# Designing a nanobody against a clostridial acetyltransferase

The target is a GNAT family N-acetyltransferase from Clostridia, possibly a single domain of it. All structures and binding outcomes here come from computation, and none has been measured.

Target sequence: MNIRFAEIKDRELLISYDKHISKEEMRNIIQQSRIILVEDHNQFVGWLRYNLFWDHTPFINMLYILEEYRGKGFGRQVVEFWENEMRPQEASV

Starting nanobody: QVQLVESGGGLVQAGGSLRLSCAASGFTDFIPLMAWYRQAPGKEREWVAAIITVSDRTKYADSVKGRFTISRDNAKNTVYLQMNSLKPEDTAVYYCYVLQYGPYWGQGTQVTVSA

Predicted complex (target, then binder):
């Protein structure tokens, strides 16, 4: 299992799943490190997308796990990863 | 079928307290986040508070920090909002929110704070 921030190379994959985001917006969101990917055995499992309320309060907008990977703890682990990454940002609030 | 049922709203004098509850049923998988939003007449819906279920870490909008407390009951999939030191500007319809592979909203409960 691998949990990482999305990179520009992941853009086309993410657009195919998150259909409410334009190509240009997806590039911006990825560049701002607003998407975290979950992979298992080199297979795409799901993603978490978040924003910053008032430019400093992280808030999960989307957590999606592909149906065949549900109930296996992937969702919980990506949220735990996200929380560990966000703790410095929330300290200012 | 997924269902969110809010309760605990009502009329209260400024300085008073109310406790909102939201019972979440029909969710069969991990719920990463539960939250409260509110919408005052003529205004956009705004976020109030959130709780992250893996850690029970809480987050608040600046306008309610120190006065409102979000909490939950793990065993019942119920989220609460304790509202203290209420002000007239807290008057709104309060909505329960659950994130699970997309957003789910309750129907709302009215909170009215009189001067």
């Amino acid at each position: 299992m691998n949990i990482r921030f999305a990179e520009i190379k992941d853009r086309e994959l993410l657009i195919s799943y998150d259909k409410h985001i334009s190509k240009e917006e997806m590039r911006n969101i990825i560049q701002q490190s607003r998407i975290i990917l979950v992979e298992d055995h080199n297979q795409f499992v799901g993603w978490l997308r978040y924003n910053l309320f008032w430019d400093h309060t992280p808030f999960i907008n989307m957590l999606y796990i592909l149906e065949e990977y549900r109930g296996k703890g992937f969702g919980r682990q990506v949220v735990e990863f996200w929380e560990n990454e966000m703790r410095p940002q929330e300290a200012s609030v | 079928q997924v269902q969110l049922v809010e309760s605990g709203g009502g009329l209260v004098q400024a300085g008073g307290s109310l406790r909102l509850s939201c019972a979440a049923s029909g969710f069969t998988d991990f719920i990463p986040l539960m939250a409260w939003y509110r919408q005052a007449p003529g205004k956009e819906r705004e976020w109030v508070a959130a709780i992250i279920t893996v850690s029970d870490r809480t987050k608040y909008a600046d306008s309610v920090k120190g006065r409102f407390t979000i909490s939950r009951d793990n065993a019942k999939n119920t989220v609460y909002l304790q509202m203290n030191s209420l002000k007239p500007e807290d008057t709104a319809v309060y909505y329960c929110y659950v994130l699970q592979y997309g957003p789910y909203w309750g129907q709302g409960t009215q909170v009215t704070v009189s001067a």

Residues are numbered sequentially along each chain, without an antibody numbering scheme. Mutations always refer to the binder.

The starting design sits across strands and helices of the target. Binder L33, Y37, W47 and A50 surround target F59, on a strand. In CDR3, L99 and Y101 follow the target from I60 to I65. In CDR1, F30 reaches target L63 and the helix at G75, R76 and V79. CDR2 lies further along the helical surface, where binder R57 and K59 form salt bridges with target E90. Each candidate is made from the running best and compared with it.

## 1. T53S

Binder T53, in CDR2, has no consistent contact with the target. Serine removes its methyl group.

The mutation is predicted to weaken binding, and the starting design remains the running best. S53 makes no steady contact either, but binder F30, A50 and I52 lose target L63, F59 and W82, respectively. Threonine may help hold the loop in shape.

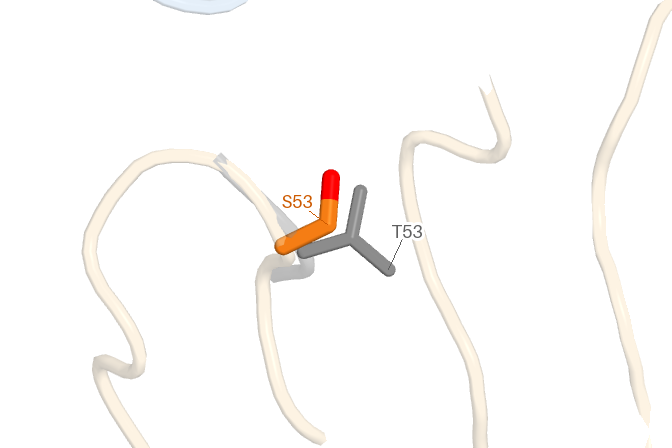
T53S, with no target residue near enough to draw; close-ups show old side chains in gray, new ones in orange and target residues in blue. Here and below, any dashes link polar atoms that lie close in one sampled model; the description keeps to bonds found in a majority of the models.

## 2. L33R/Y97L/L99N/Y101E

Binder L33 rests on target F59, which Y97 only grazes. L99 covers target I60, N61 and M62, while Y101 meets Y64, I65 and R70.

The candidate is expected to be a much weaker binder and is dropped. It cannot be placed reliably on the target, so its contacts are unknown. Putting polar or charged groups at three nonpolar or aromatic contacts is a plausible cause.

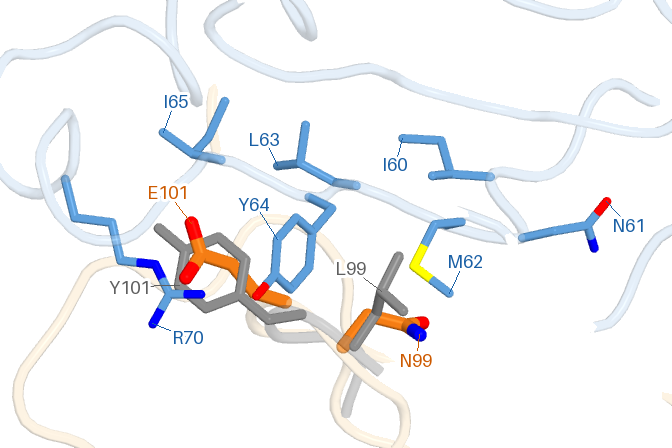
Y101E and L99N, laid onto the earlier pose, with target I60 through I65 and R70.

## 3. L33Y/L99T/Y101D

Binder L33, against target F59, becomes aromatic. L99 and Y101, along target I60 to I65, become shorter and more polar.

Predicted affinity decreases sharply, leaving the running best unchanged. No dependable binding mode emerges. Threonine and aspartate probably cover the strand poorly, though the tyrosine could also contribute.

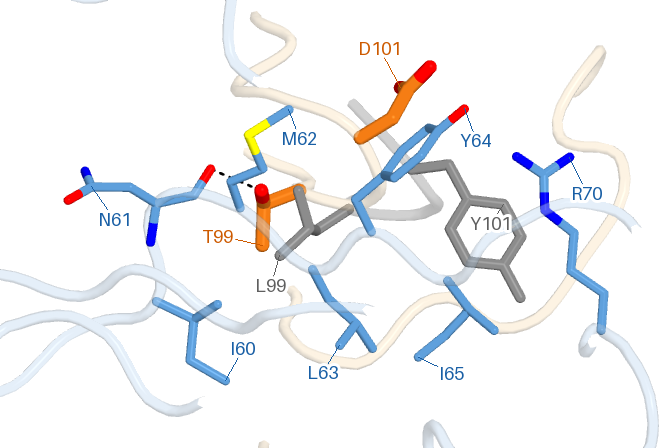
Y101D and L99T beside target I60 through I65 and R70.

## 4. F30Y/R57V/K59E

Binder F30 nestles among target L63, G75, R76 and V79. R57 and K59 both pair with target E90, and K59 also touches T57 and hydrogen-bonds to the P58 backbone.

The combination is predicted to be strongly deleterious and is discarded. Its placement is uncertain. Glutamate could repel target E90, and the added hydroxyl may fit badly in the largely nonpolar site around binder position 30.

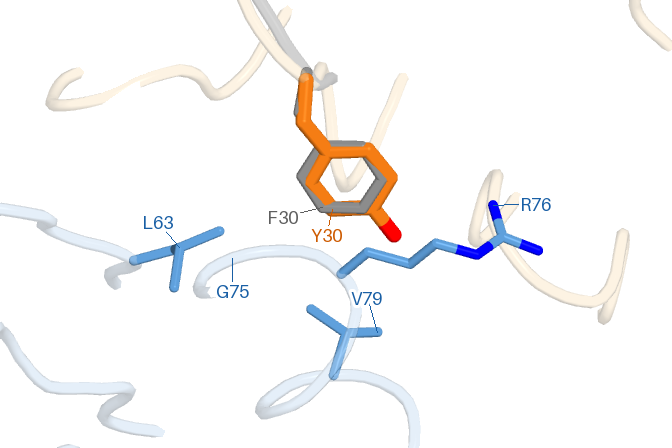
F30Y among target L63, G75, R76 and V79.

## 5. D29A/F30Y/L33K/L99T

Binder D29 brushes target R70 and G71. F30 sits between target L63 and the helix, L33 touches F59, and L99 spans I60 to M62.

These mutations are predicted to weaken binding greatly and are not kept. The model finds no convincing complex. Three hydrophobic contacts become more polar together, so no one of them can be blamed.

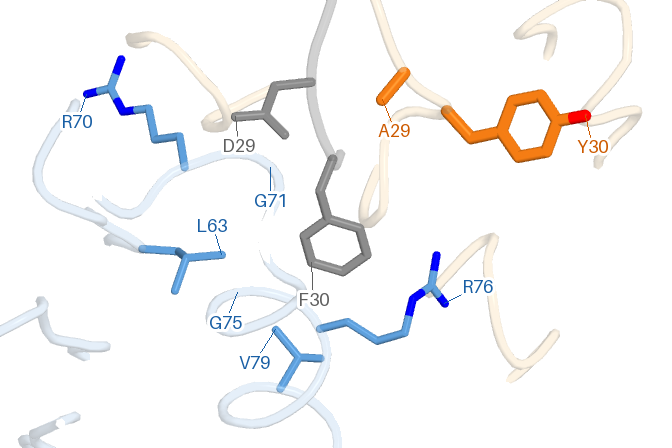
F30Y and D29A, laid onto the earlier pose, with target L63, R70, G71, G75, R76 and V79.

## 6. Y97W

Binder Y97, at the base of CDR3, makes only glancing contact with target F59. Tryptophan has a larger ring system.

The candidate is expected to be a weaker binder, so tyrosine stays. W97 does settle against target F59, but binder W47 and A50 lose that residue, and F30 loses target L63. The extra bulk seems to gain one contact by displacing others.

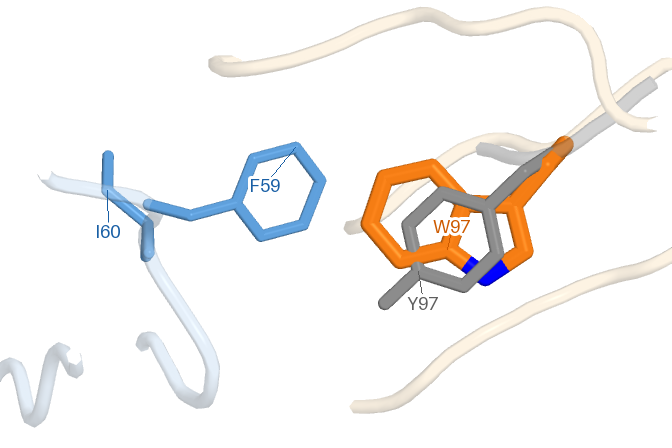
Y97W beside target F59 and I60.

## 7. T53S/D56G/G102E

Binder T53 and D56 have no lasting target contacts, and G102 lightly touches target M62.

Predicted affinity falls steeply, and the candidate is set aside without a reliable docked structure. The old contacts explain little. T53S is already unfavorable alone, and adding one glycine while removing another may disturb both loops.

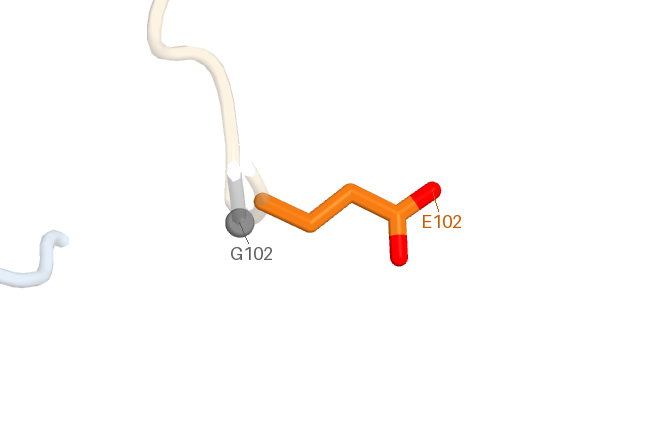
G102E, with no target residue close enough to be shown.

## 8. L33T/I52G/V54T/S55G

Binder L33 contacts target F59. In CDR2, I52 lies on target W82 and E83, V54 touches R76, V79 and E80, and S55 hydrogen-bonds to E83.

This set is predicted to be highly deleterious, and the starting design stands. No binding mode is well supported. Two glycines remove side chains facing the helix and probably loosen CDR2.

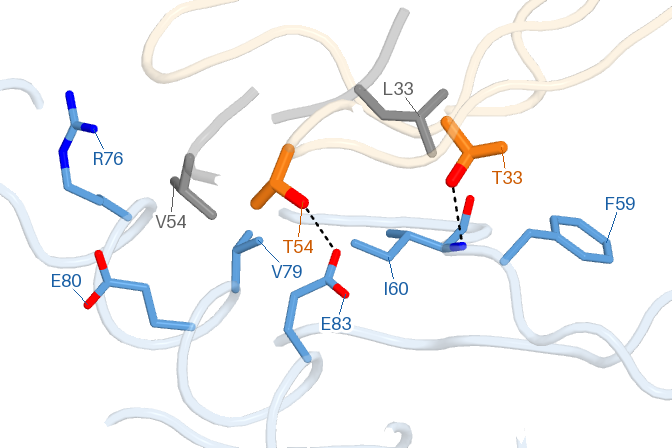
V54T and L33T with target F59, I60, R76, V79, E80 and E83.

## 9. K59S

Binder K59 touches target T57, hydrogen-bonds to the P58 backbone and forms a salt bridge with E90. Serine is short and uncharged.

The mutation is predicted to be beneficial, and this candidate becomes the running best. S59 only skims target T57, and binder R57 also loses its salt bridge with E90. The contacts do not explain the gain, but these bridges appear dispensable here.

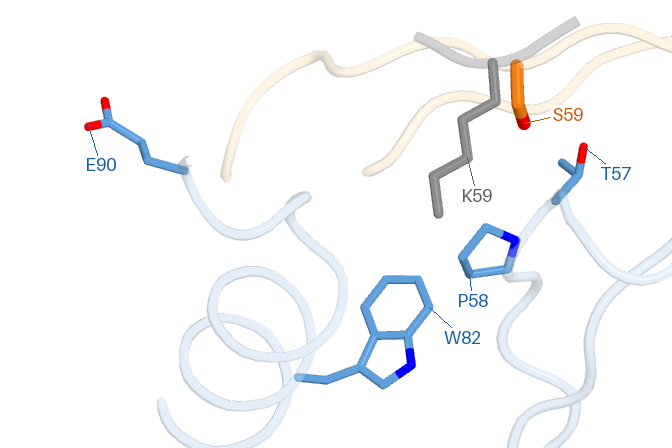
K59S near target T57, P58, W82 and E90.

## 10. L33F/V54S/S55G/P103A

Binder L33 meets target F59, V54 rests on the helix at R76, V79 and E80, and S55 bonds to E83. P103 has no regular partner.

The candidate is expected to be a far weaker binder, so the K59S design is retained. Its position on the target is unresolved. As in candidate 8, losing valine and the serine hydrogen bond may undermine the helix contact, though neither is tested alone.

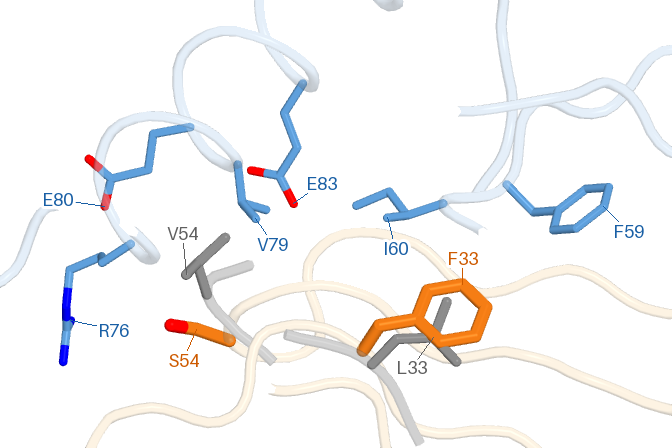
V54S and L33F with target F59, I60, R76, V79, E80 and E83.

## 11. L33Q/A50R/V54I

Binder L33 and A50 both touch target F59, while V54 sits against target R76, V79 and E80.

Predicted affinity increases, and all three mutations join K59S in the running best. Q33 keeps target F59, adds I60 and hydrogen-bonds to the I60 backbone. R50 lies against target F59 and bonds to the P58 backbone, and I54 extends to E83. Long polar side chains can cover a ring while their tips reach backbone groups, which may explain the gain, though the credit is shared.

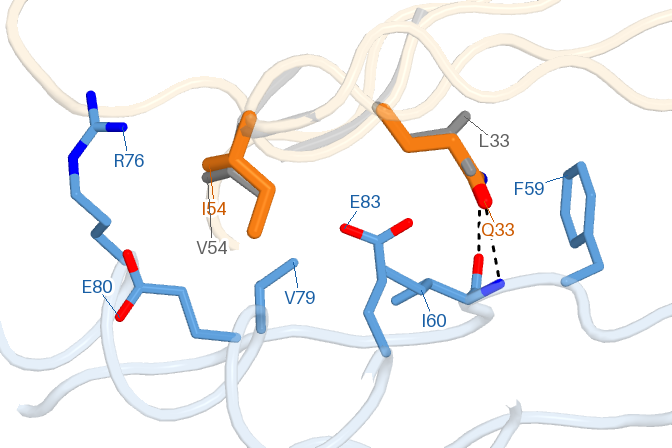
V54I and L33Q with target F59, I60, R76, V79, E80 and E83.

## 12. Q33M

Binder Q33 touches target F59 and I60 and bonds to the I60 backbone. Methionine is similar in length but lacks the amide.

The change is predicted to weaken binding, so glutamine is kept. M33 touches the same residues without the hydrogen bond. Binder R57 shifts from target R87 toward E83 and E90, while A61 loses target W54 and L99 loses M62. This single mutation suggests that the amide matters.

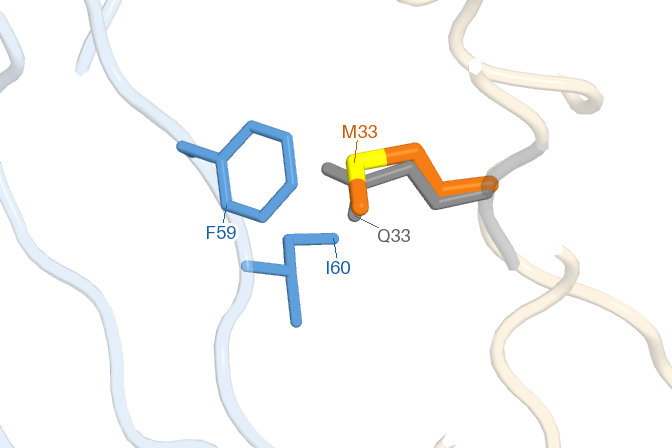
Q33M against target F59 and I60.

## 13. F30R/R50S/I54V/R57S

Binder F30 and I54 both touch target R76 and V79. R50 contacts target F59 and the P58 backbone, and R57 pairs with E83 while lying against R87.

The combination is predicted to be severely deleterious and is not carried forward. No trustworthy complex is obtained. Arginine at binder position 30 would bring positive charge near target R76, while serine at 50 probably cannot reach the backbone.

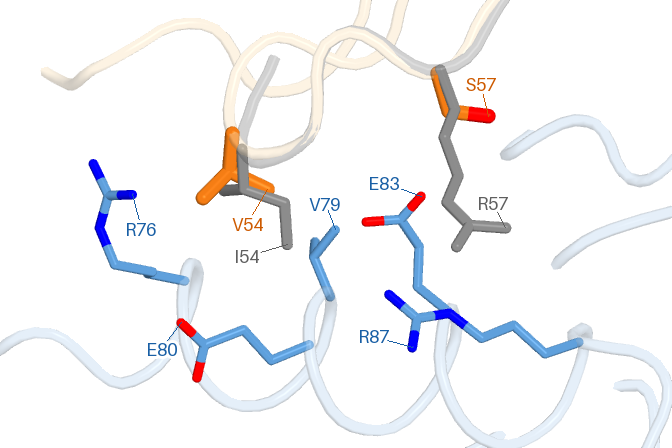
I54V and R57S, laid onto the earlier pose, with target R76, V79, E80, E83 and R87.

## 14. P32A/S59K/L99M/Q100A

Binder P32 touches target L63, S59 grazes T57, and L99 contacts I60 and M62. Q100 has no stable partner.

The candidate is expected to be a stronger binder and becomes the running best. M99 lies along target N61, M62 and L63, the restored K59 touches T57 and E90, and both alanines brush L63. Binder Y101 gains target L63 and G75 but loses a backbone hydrogen bond to L63. Binder D29 forms a salt bridge with target R70, and I54 loses E83.

Smaller neighbors and a flexible methionine may let CDR3 settle differently. Lysine's return shows that serine is not required at position 59, though its own effect here is unknown.

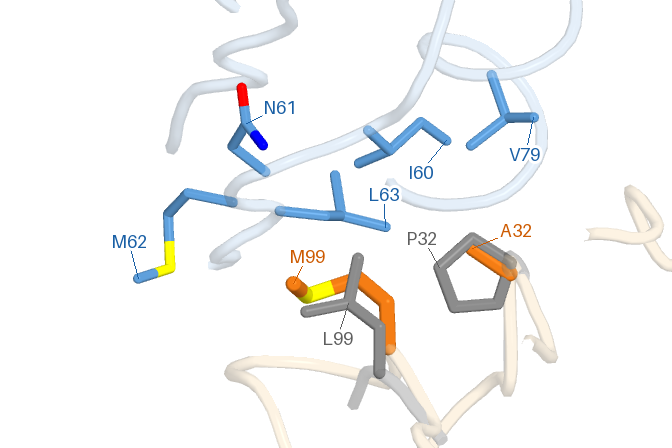
L99M and P32A with target I60 through L63 and V79.

## 15. Q33D/I52P/G102Y

Binder Q33 bonds to the target I60 backbone, I52 rests on W82 and E83, and G102 shares a backbone hydrogen bond with L63.

Predicted affinity drops substantially, so candidate 14 holds its place. The variant has no credible placement. Aspartate is shorter than glutamine and cannot donate its hydrogen bond, while proline and tyrosine may distort their loops.

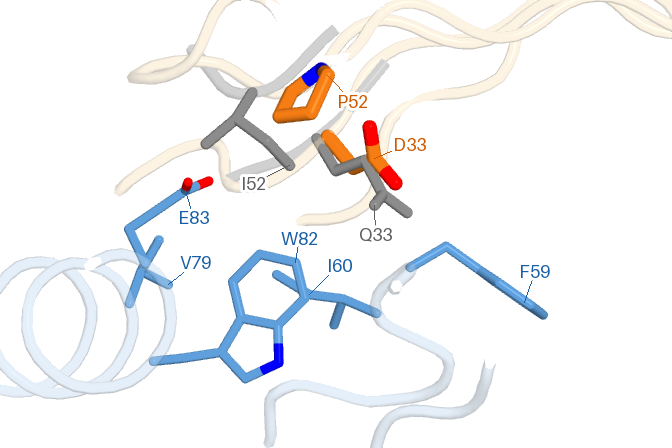
Q33D and I52P with target F59, I60, V79, W82 and E83.

## 16. I52M

Binder I52 lies against target W82 and E83. Methionine is also hydrophobic, but unbranched.

The mutation is predicted to be neutral, and isoleucine stays. M52 contacts the same two residues, suggesting that this site accepts more than one nonpolar shape.

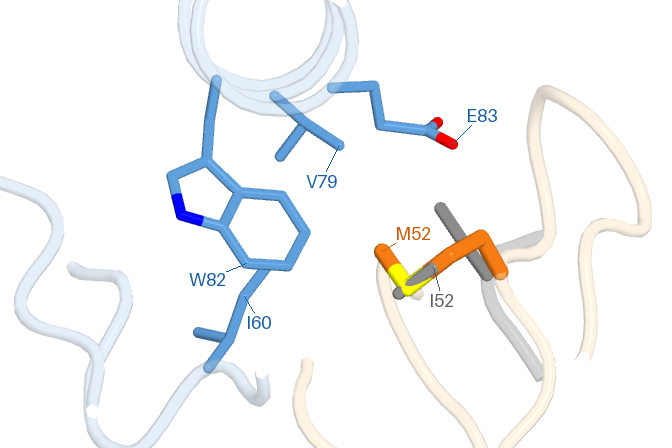
I52M near target I60, V79, W82 and E83.

## 17. F30Y/Q33F/I52H/M99I

Binder F30 sits between target L63 and the helix, and Q33 contacts F59 and I60. I52 meets target W82 and E83, while M99 follows N61 to L63.

The set is predicted to weaken binding markedly and is rejected. The model cannot settle on a complex. Losing the glutamine amide probably contributes. F30Y again accompanies a large predicted loss, but never appears alone.

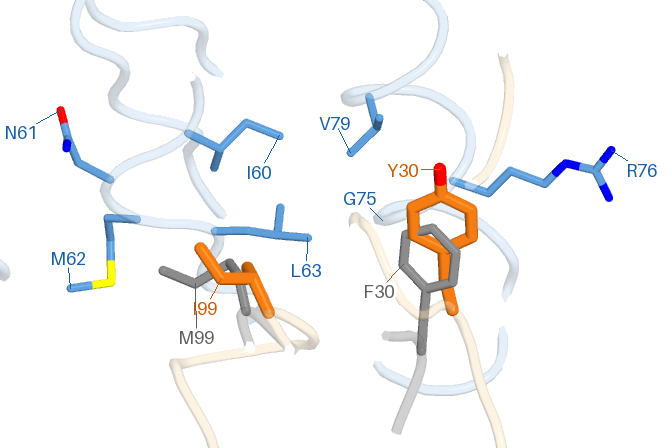
F30Y and M99I with target I60 through L63, G75, R76 and V79.

## The resulting design

Candidate 14 is the best overall, carrying P32A/L33Q/A50R/V54I/L99M/Q100A relative to the start. It is expected to be a much stronger binder than the starting design, and its interface is predicted with confidence.

Final sequence: QVQLVESGGGLVQAGGSLRLSCAASGFTDFIAQMAWYRQAPGKEREWVARIITISDRTKYADSVKGRFTISRDNAKNTVYLQMNSLKPEDTAVYYCYVMAYGPYWGQGTQVTVSA

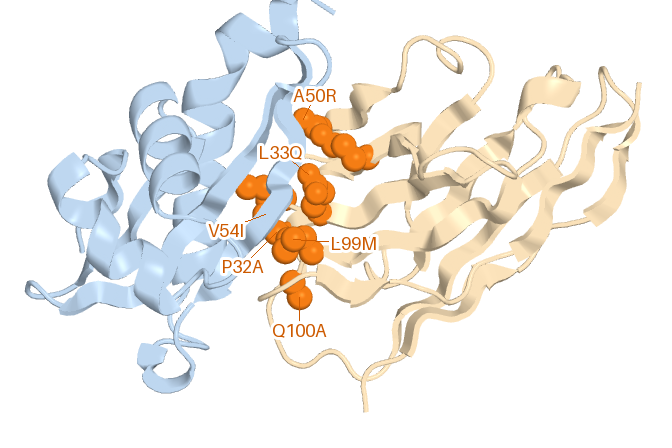
The final complex, with the target in pale blue, the binder in pale orange and side chains that differ from the start as orange spheres.

## What the target wants from a binder

The predictions favor close coverage of target F59 by binder Y37, W47 and Y97, together with long polar side chains that reach the nearby backbone. Binder Q33, bonding to target I60, is the best supported of these, and R50 does similar work at P58. Along target N61 to I65, the favored designs have leucine or methionine at binder 99, tyrosine at 101 and glycine at 102.

On the helical surface, they keep binder F30 against target G75, R76 and V79, isoleucine or methionine at 52 against W82, valine or isoleucine at 54, and S55 bonded to E83. Binder 59 can be serine or lysine, depending on context.

The single mutations argue against tryptophan at binder 97, serine at 53 and methionine in place of Q33. The grouped mutations suggest, less certainly, avoiding short polar residues at 99 and 101, glycine or proline in the helix-facing part of CDR2, and replacements for F30.